The target is a winged helix-turn-helix transcriptional regulator from Alphaproteobacteria.

Target sequence: MLDPTLAALSDPNRRAILARLAEGEATVAEIAAPLPISQPAVSHHLKVLEEAGLILRRVDGQRRPCRIAPDALAPLEAWITRLRSAMEHNYQHLDAILAEAPEGD

Starting nanobody, numbered sequentially along its chain: EVQLVESGGGLVQPGGSLRLSCAASGFTLSRYFMSWVRQAPGKGLEWVSYIYEPWLAINYADSVKGRFTISRDNSKNTLYLQMNSLRAEDTASYYCARVNFSKSRFDVWGQGTLVTVSS

All structures and binding outcomes here are computed predictions, and experiments might show something different.

The first candidate carries two CDR2 mutations, Y50->H and N59->H, and is predicted to bind far worse than the starting design. In that design, binder Y50 hydrogen bonds to target N13 and to the backbone of P12 and N13, and rests against A16 and P36. Binder N59 also engages target P12 and N13. The double mutant cannot be placed reliably on the target, so its contacts are unknown and neither histidine can be blamed alone. The starting design remains the reference, the best design so far.

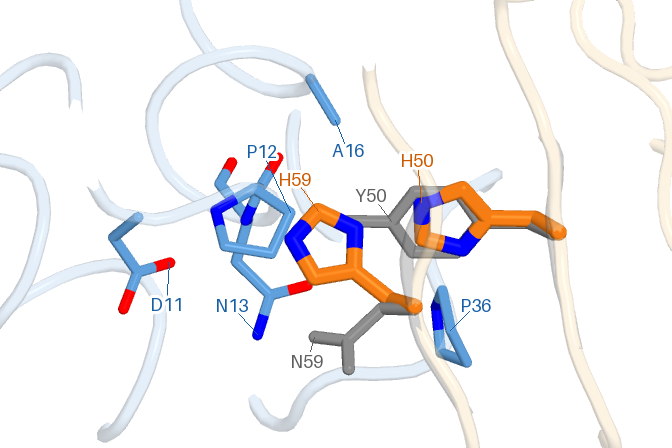
Y50->H and N59->H laid onto the earlier pose, with old side chains gray, new ones orange, and target D11, P12, N13, A16 and P36 blue. Dashes in these pictures mark polar contacts in a single prediction; a bond that most other predictions lack is treated as absent in the text.

The mutation L56->Y, also in CDR2, is predicted to stabilize the complex. Both residues hydrogen bond to target R15 through their backbone, and the tyrosine adds no steady contact. An aromatic ring can interact favorably with a nearby arginine, but the contacts do not establish that here. This candidate becomes the reference.

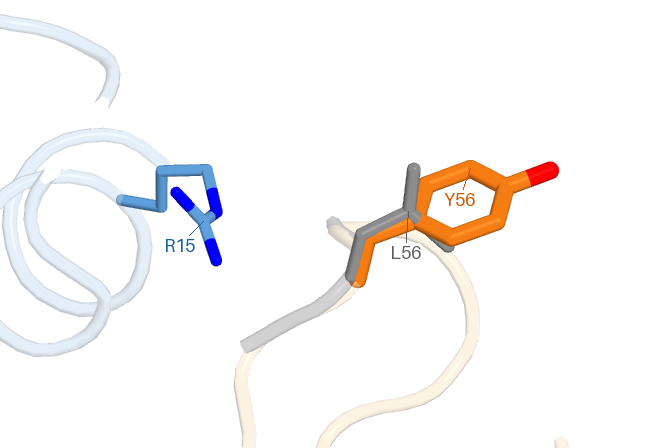
L56->Y on the binder, shown with target R15.

Next come F101->L and S102->R in CDR3, and predicted affinity is higher. Binder L101 keeps the phenylalanine's packing on target A19 and R20 and its backbone hydrogen bond to R20, while giving up E23 and P34. Binder S102 only grazes target E23, whereas R102 packs against it and adds a backbone hydrogen bond to R20. Leucine may fit this helix face more comfortably, and arginine may suit the acidic E23, but the credit cannot be divided. Both mutations pass into the reference.

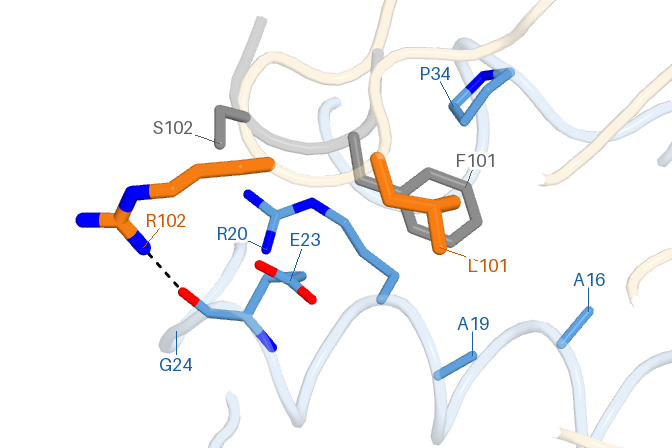
F101->L and S102->R, with target residues including A19, R20, E23 and P34.

On its own, N59->H is predicted to bind worse than the reference. The histidine still hydrogen bonds to target N13, but its packing moves from P12 to N13. The bulkier ring may fit the start of this target helix less well than a compact amide, even with a hydrogen bond preserved. The binder keeps N59.

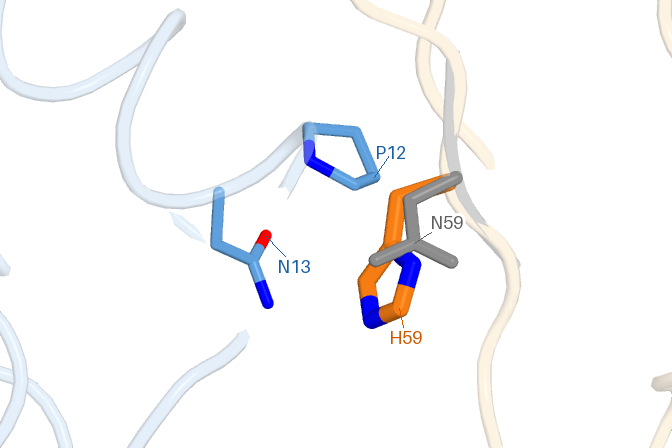
N59->H beside target P12 and N13.

The candidate with Y56->R is inferior by the score. Its backbone hydrogen bond to target R15 persists, so the contacts offer no explanation. One possibility is that a positive side chain is unwelcome so near the target's own arginine. Tyrosine stays at this position.

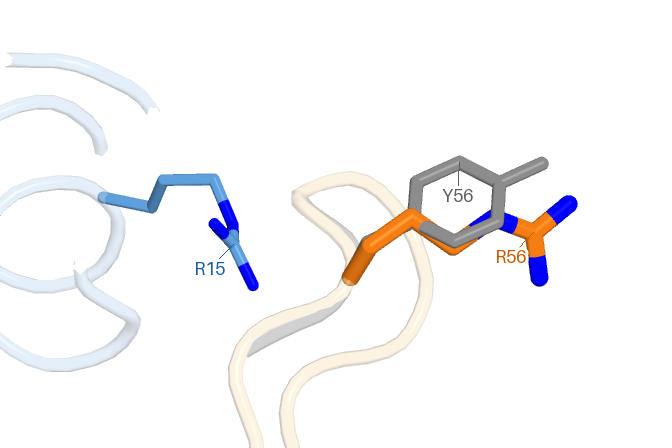
Y56->R beside target R15.

With Y50->S, predicted affinity is about the same. Serine loses the tyrosine's hydrogen bonds to target P12 and N13 and its packing on A16, and hardly reaches P36. Its neighbors adjust, however: binder A57 gains packing on target R15, and binder N59 shifts its packing from P12 to N13 while hydrogen bonding to the P12 backbone. These gains may offset the losses. The reference retains Y50.

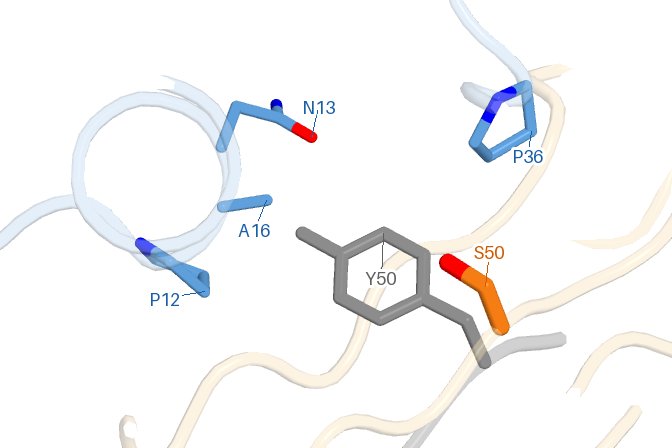
Y50->S with target P12, N13, A16 and P36.

In CDR1, F33->I is predicted to destabilize the complex greatly. Binder F33 lies against target A16 and L35, a nonpolar patch where a helix and a loop meet. With isoleucine, no dependable bound arrangement emerges. Since both side chains are hydrophobic, the likely inference is that the reach or flat shape of the ring matters. F33 is kept.

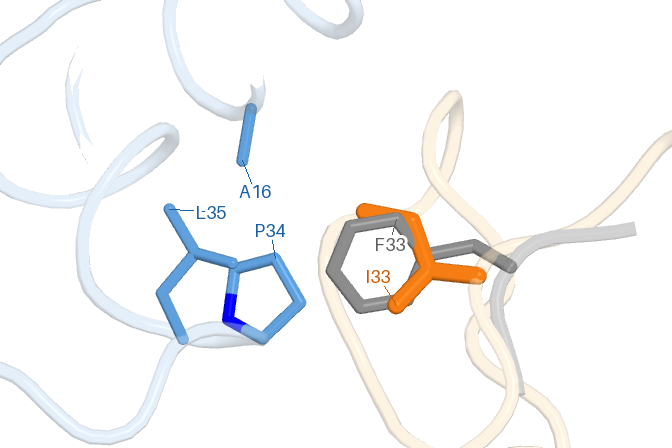
F33->I with target A16, P34 and L35.

The CDR2 mutation I58->K leaves the candidate roughly level with the reference by the score. Either side chain only brushes target P12, and new packing between binder A57 and target R15 brings no evident benefit. Position 58 appears peripheral enough to accept a charge. The mutation is not carried forward.

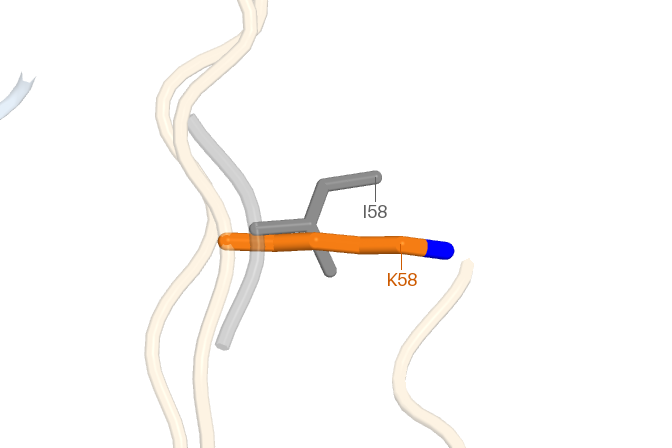
I58->K, with no target residue close enough to be drawn.

The mutation Y56->D lowers predicted affinity. Once again the backbone hydrogen bond to target R15 is unchanged. Aspartate could in principle pair with that arginine, yet no salt bridge appears. Because both a positive and a negative residue fall behind tyrosine, charge repulsion alone cannot explain this position, and a preference for a large neutral ring fits better. The reference is unchanged.

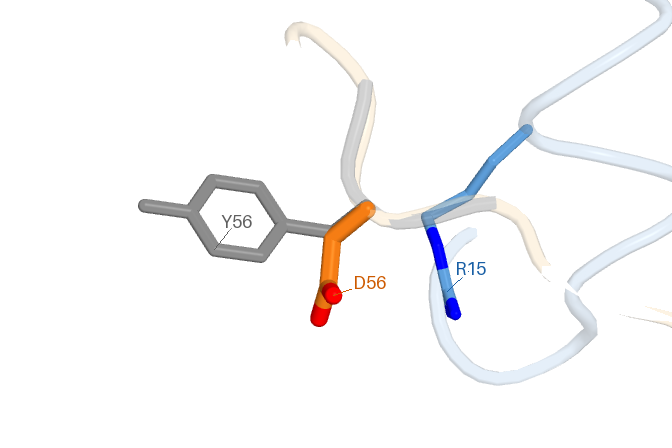
Y56->D shown with target R15.

A candidate bearing Y50->F is predicted to bind worse. Phenylalanine preserves the packing on target A16 and P36 but, lacking the hydroxyl, loses the hydrogen bonds to P12 and N13. Serine loses these too, yet is tolerated. The difference may be that the ring still occupies the space beside those polar groups without satisfying them, and no neighbor makes compensating contacts. Y50 stays.

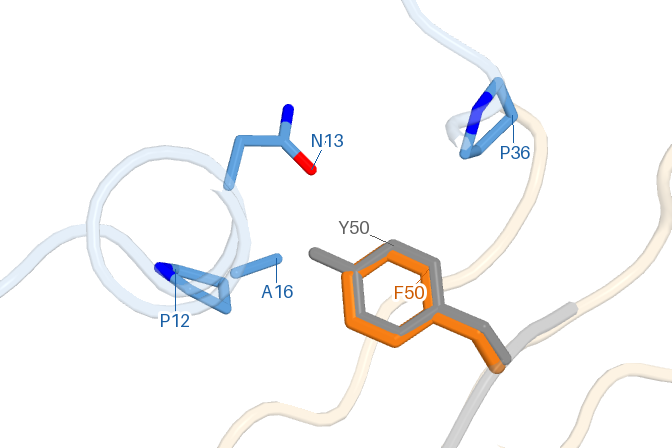
Y50->F with target P12, N13, A16 and P36.

With L101->G in CDR3, predicted affinity is much lower. The packing on target A19 and R20 and the backbone hydrogen bond to R20 disappear, leaving only glancing contact with R20 and E23. Binder R102 also stops packing on target E23. Glycine removes nonpolar surface and adds flexibility, which may loosen this whole stretch of the loop. The reference keeps L101.

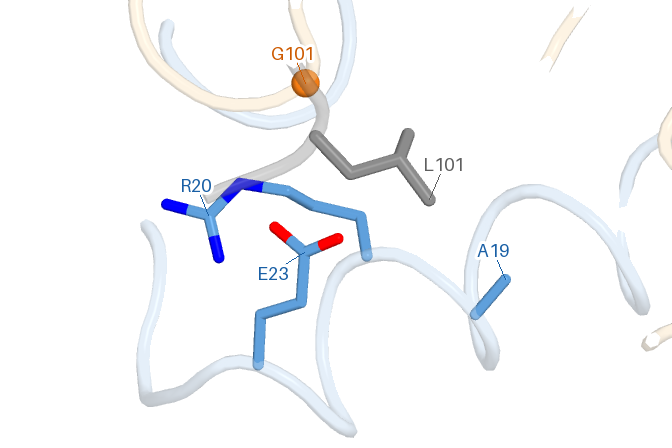
L101->G with target A19, R20 and E23.

Further along CDR3, F106->G is predicted to bind better. Binder F106 scarcely meets target P34, and glycine has no lasting target contact. The changes occur elsewhere: binder Y50 gains packing on target L35, binder N59 moves its packing from target P12 to N13, and binder F33 loses target A16. Removing a bulky ring that contributes little may let the rest of the interface settle more favorably. This candidate is the new reference.

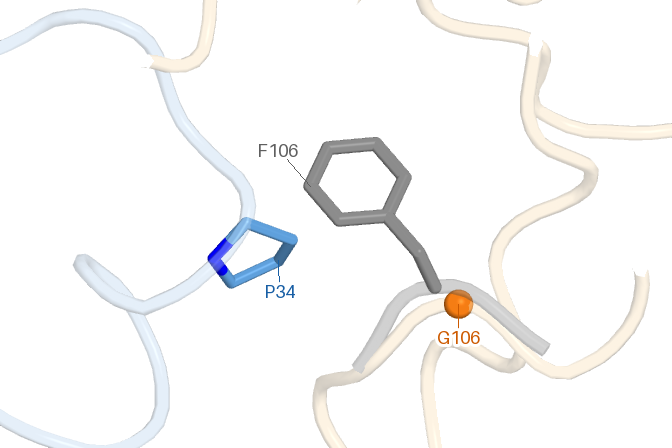
F106->G shown with target P34.

The reversion R102->S has essentially no effect on the predicted stability of the complex. In the current reference, binder R102 makes a backbone hydrogen bond to target R20, hydrogen bonds to the backbone of E23, and packs on E23. Serine retains only the packing, so those bonds appear dispensable. This hints that leucine drives the earlier gain from the paired mutations, although the background now differs. R102 remains in the reference.

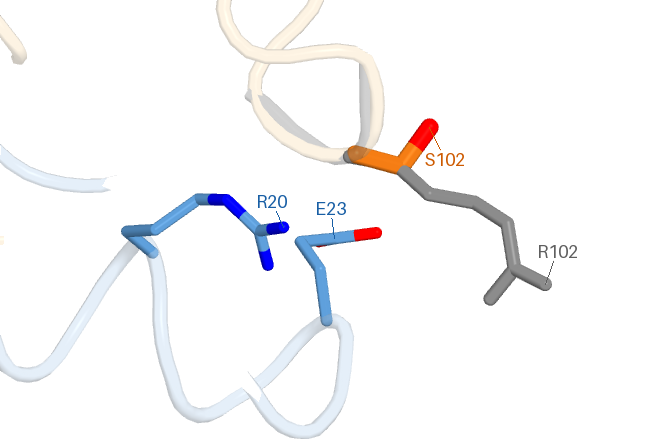
R102->S with target R20 and E23.

The candidate with V99->E in CDR3 is far inferior by the score. Valine sits against target P34, whereas glutamate makes only faint contact. Binder W47 also loses target P34, and binder Y50 loses A16 and L35. New packing by binder F33, N59 and L101, on target A16, P12 and P34 respectively, does not make up the difference. A carboxylate is probably costly beside the nonpolar proline ring, with no charged partner. V99 is retained.

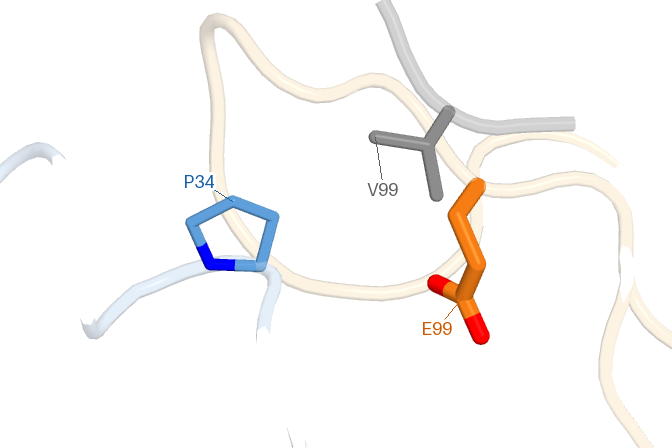
V99->E beside target P34.

Together, N59->I in CDR2 and S104->L in CDR3 are predicted to destabilize the complex severely. In the reference, binder N59 hydrogen bonds to target N13, while binder S104 hydrogen bonds to target R20 and the E30 backbone and also packs on E30. Neither new side chain can form such bonds, which is a plausible cause. The candidate has no trustworthy docked structure, however, and the two effects cannot be separated. Neither mutation is adopted.

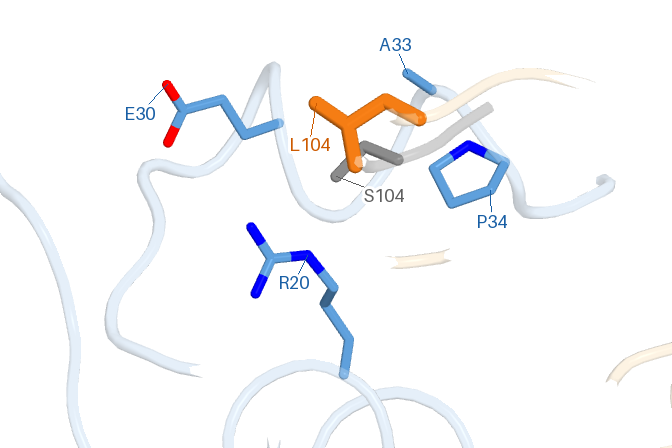
S104->L with target R20, E30, A33 and P34.

Restoring the starting residue through Y56->L gives lower predicted affinity. The backbone hydrogen bond to target R15 holds, and binder N59 even regains packing on target P12, so the contacts do not account for the loss. The result does repeat the preference for tyrosine over leucine in a different background, and Y56 stays.

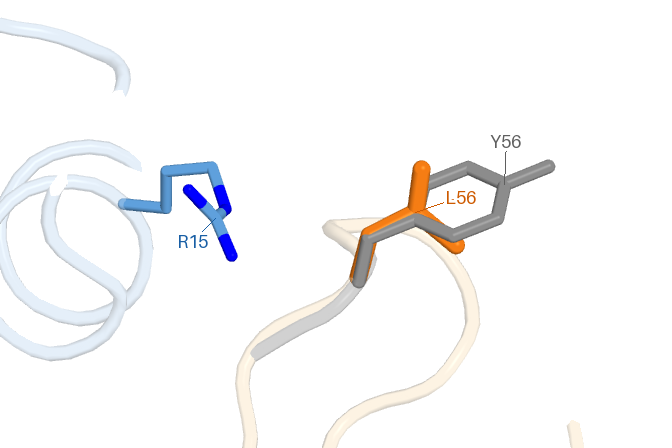
Y56->L beside target R15.

The candidate with L101->Y is predicted to bind much worse. Tyrosine keeps the leucine's contacts with target A19 and R20, adds packing on A16 and P34, and hydrogen bonds to the A16 backbone. A richer set of contacts therefore need not mean a better design. The large polar ring may crowd the site or be costly to bury. Taken with the glycine result, this suggests that a medium nonpolar side chain fits best, and L101 is kept.

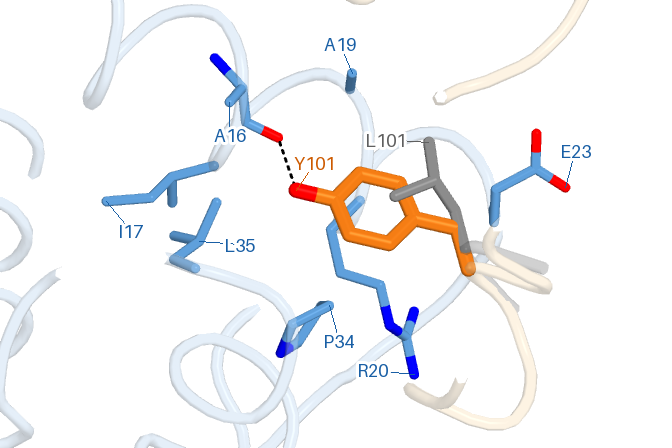
L101->Y among target residues including A16, A19, R20 and P34.

The best design overall carries L56->Y, F101->L, S102->R and F106->G. It is far superior to the starting design by the score, and its interface is predicted with confidence.

Final sequence: EVQLVESGGGLVQPGGSLRLSCAASGFTLSRYFMSWVRQAPGKGLEWVSYIYEPWYAINYADSVKGRFTISRDNSKNTLYLQMNSLRAEDTASYYCARVNLRKSRGDVWGQGTLVTVSS

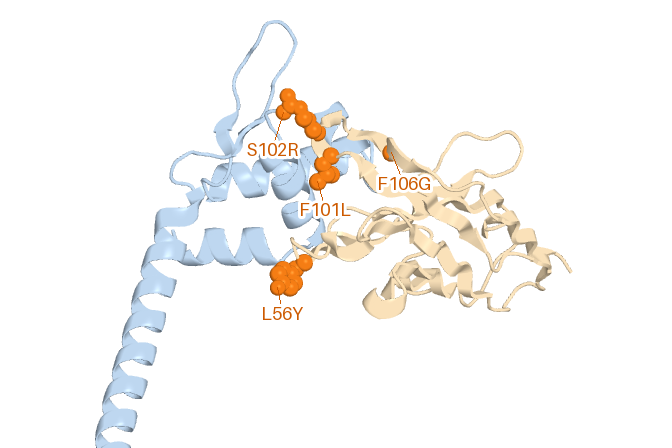
The whole final complex, with the target pale blue, the binder pale orange, and side chains that differ from the start as orange spheres.

For this target, the predictions favor a binder that covers the helix face from P12 to E23 together with the loop from P34 to P36. On that nonpolar loop, they favor an aromatic binder F33 against target L35 and an uncharged V99 against target P34. Binder W47 also covers the loop, while Y52, W55 and A57 line the helix, though none of these is tested by mutation. Against target A19 and R20, binder position 101 does best with a medium hydrophobic residue such as leucine.

Near target N13, the predictions favor hydrogen bonding side chains: asparagine at binder position 59 and tyrosine at 50, where serine is also tolerated. Tyrosine is preferred at binder position 56, near target R15, and glycine is preferred to phenylalanine at 106. Binder S104 supplies hydrogen bonds to target R20 and E30, although its contribution is not isolated. Positions 58 and 102 of the binder allow some freedom.

The binder changes to avoid, by these predictions, are isoleucine at 33, phenylalanine at 50, leucine or a charge at 56, histidine at 59, glutamate at 99, glycine or tyrosine at 101, and nonpolar replacements at 59 and 104 together.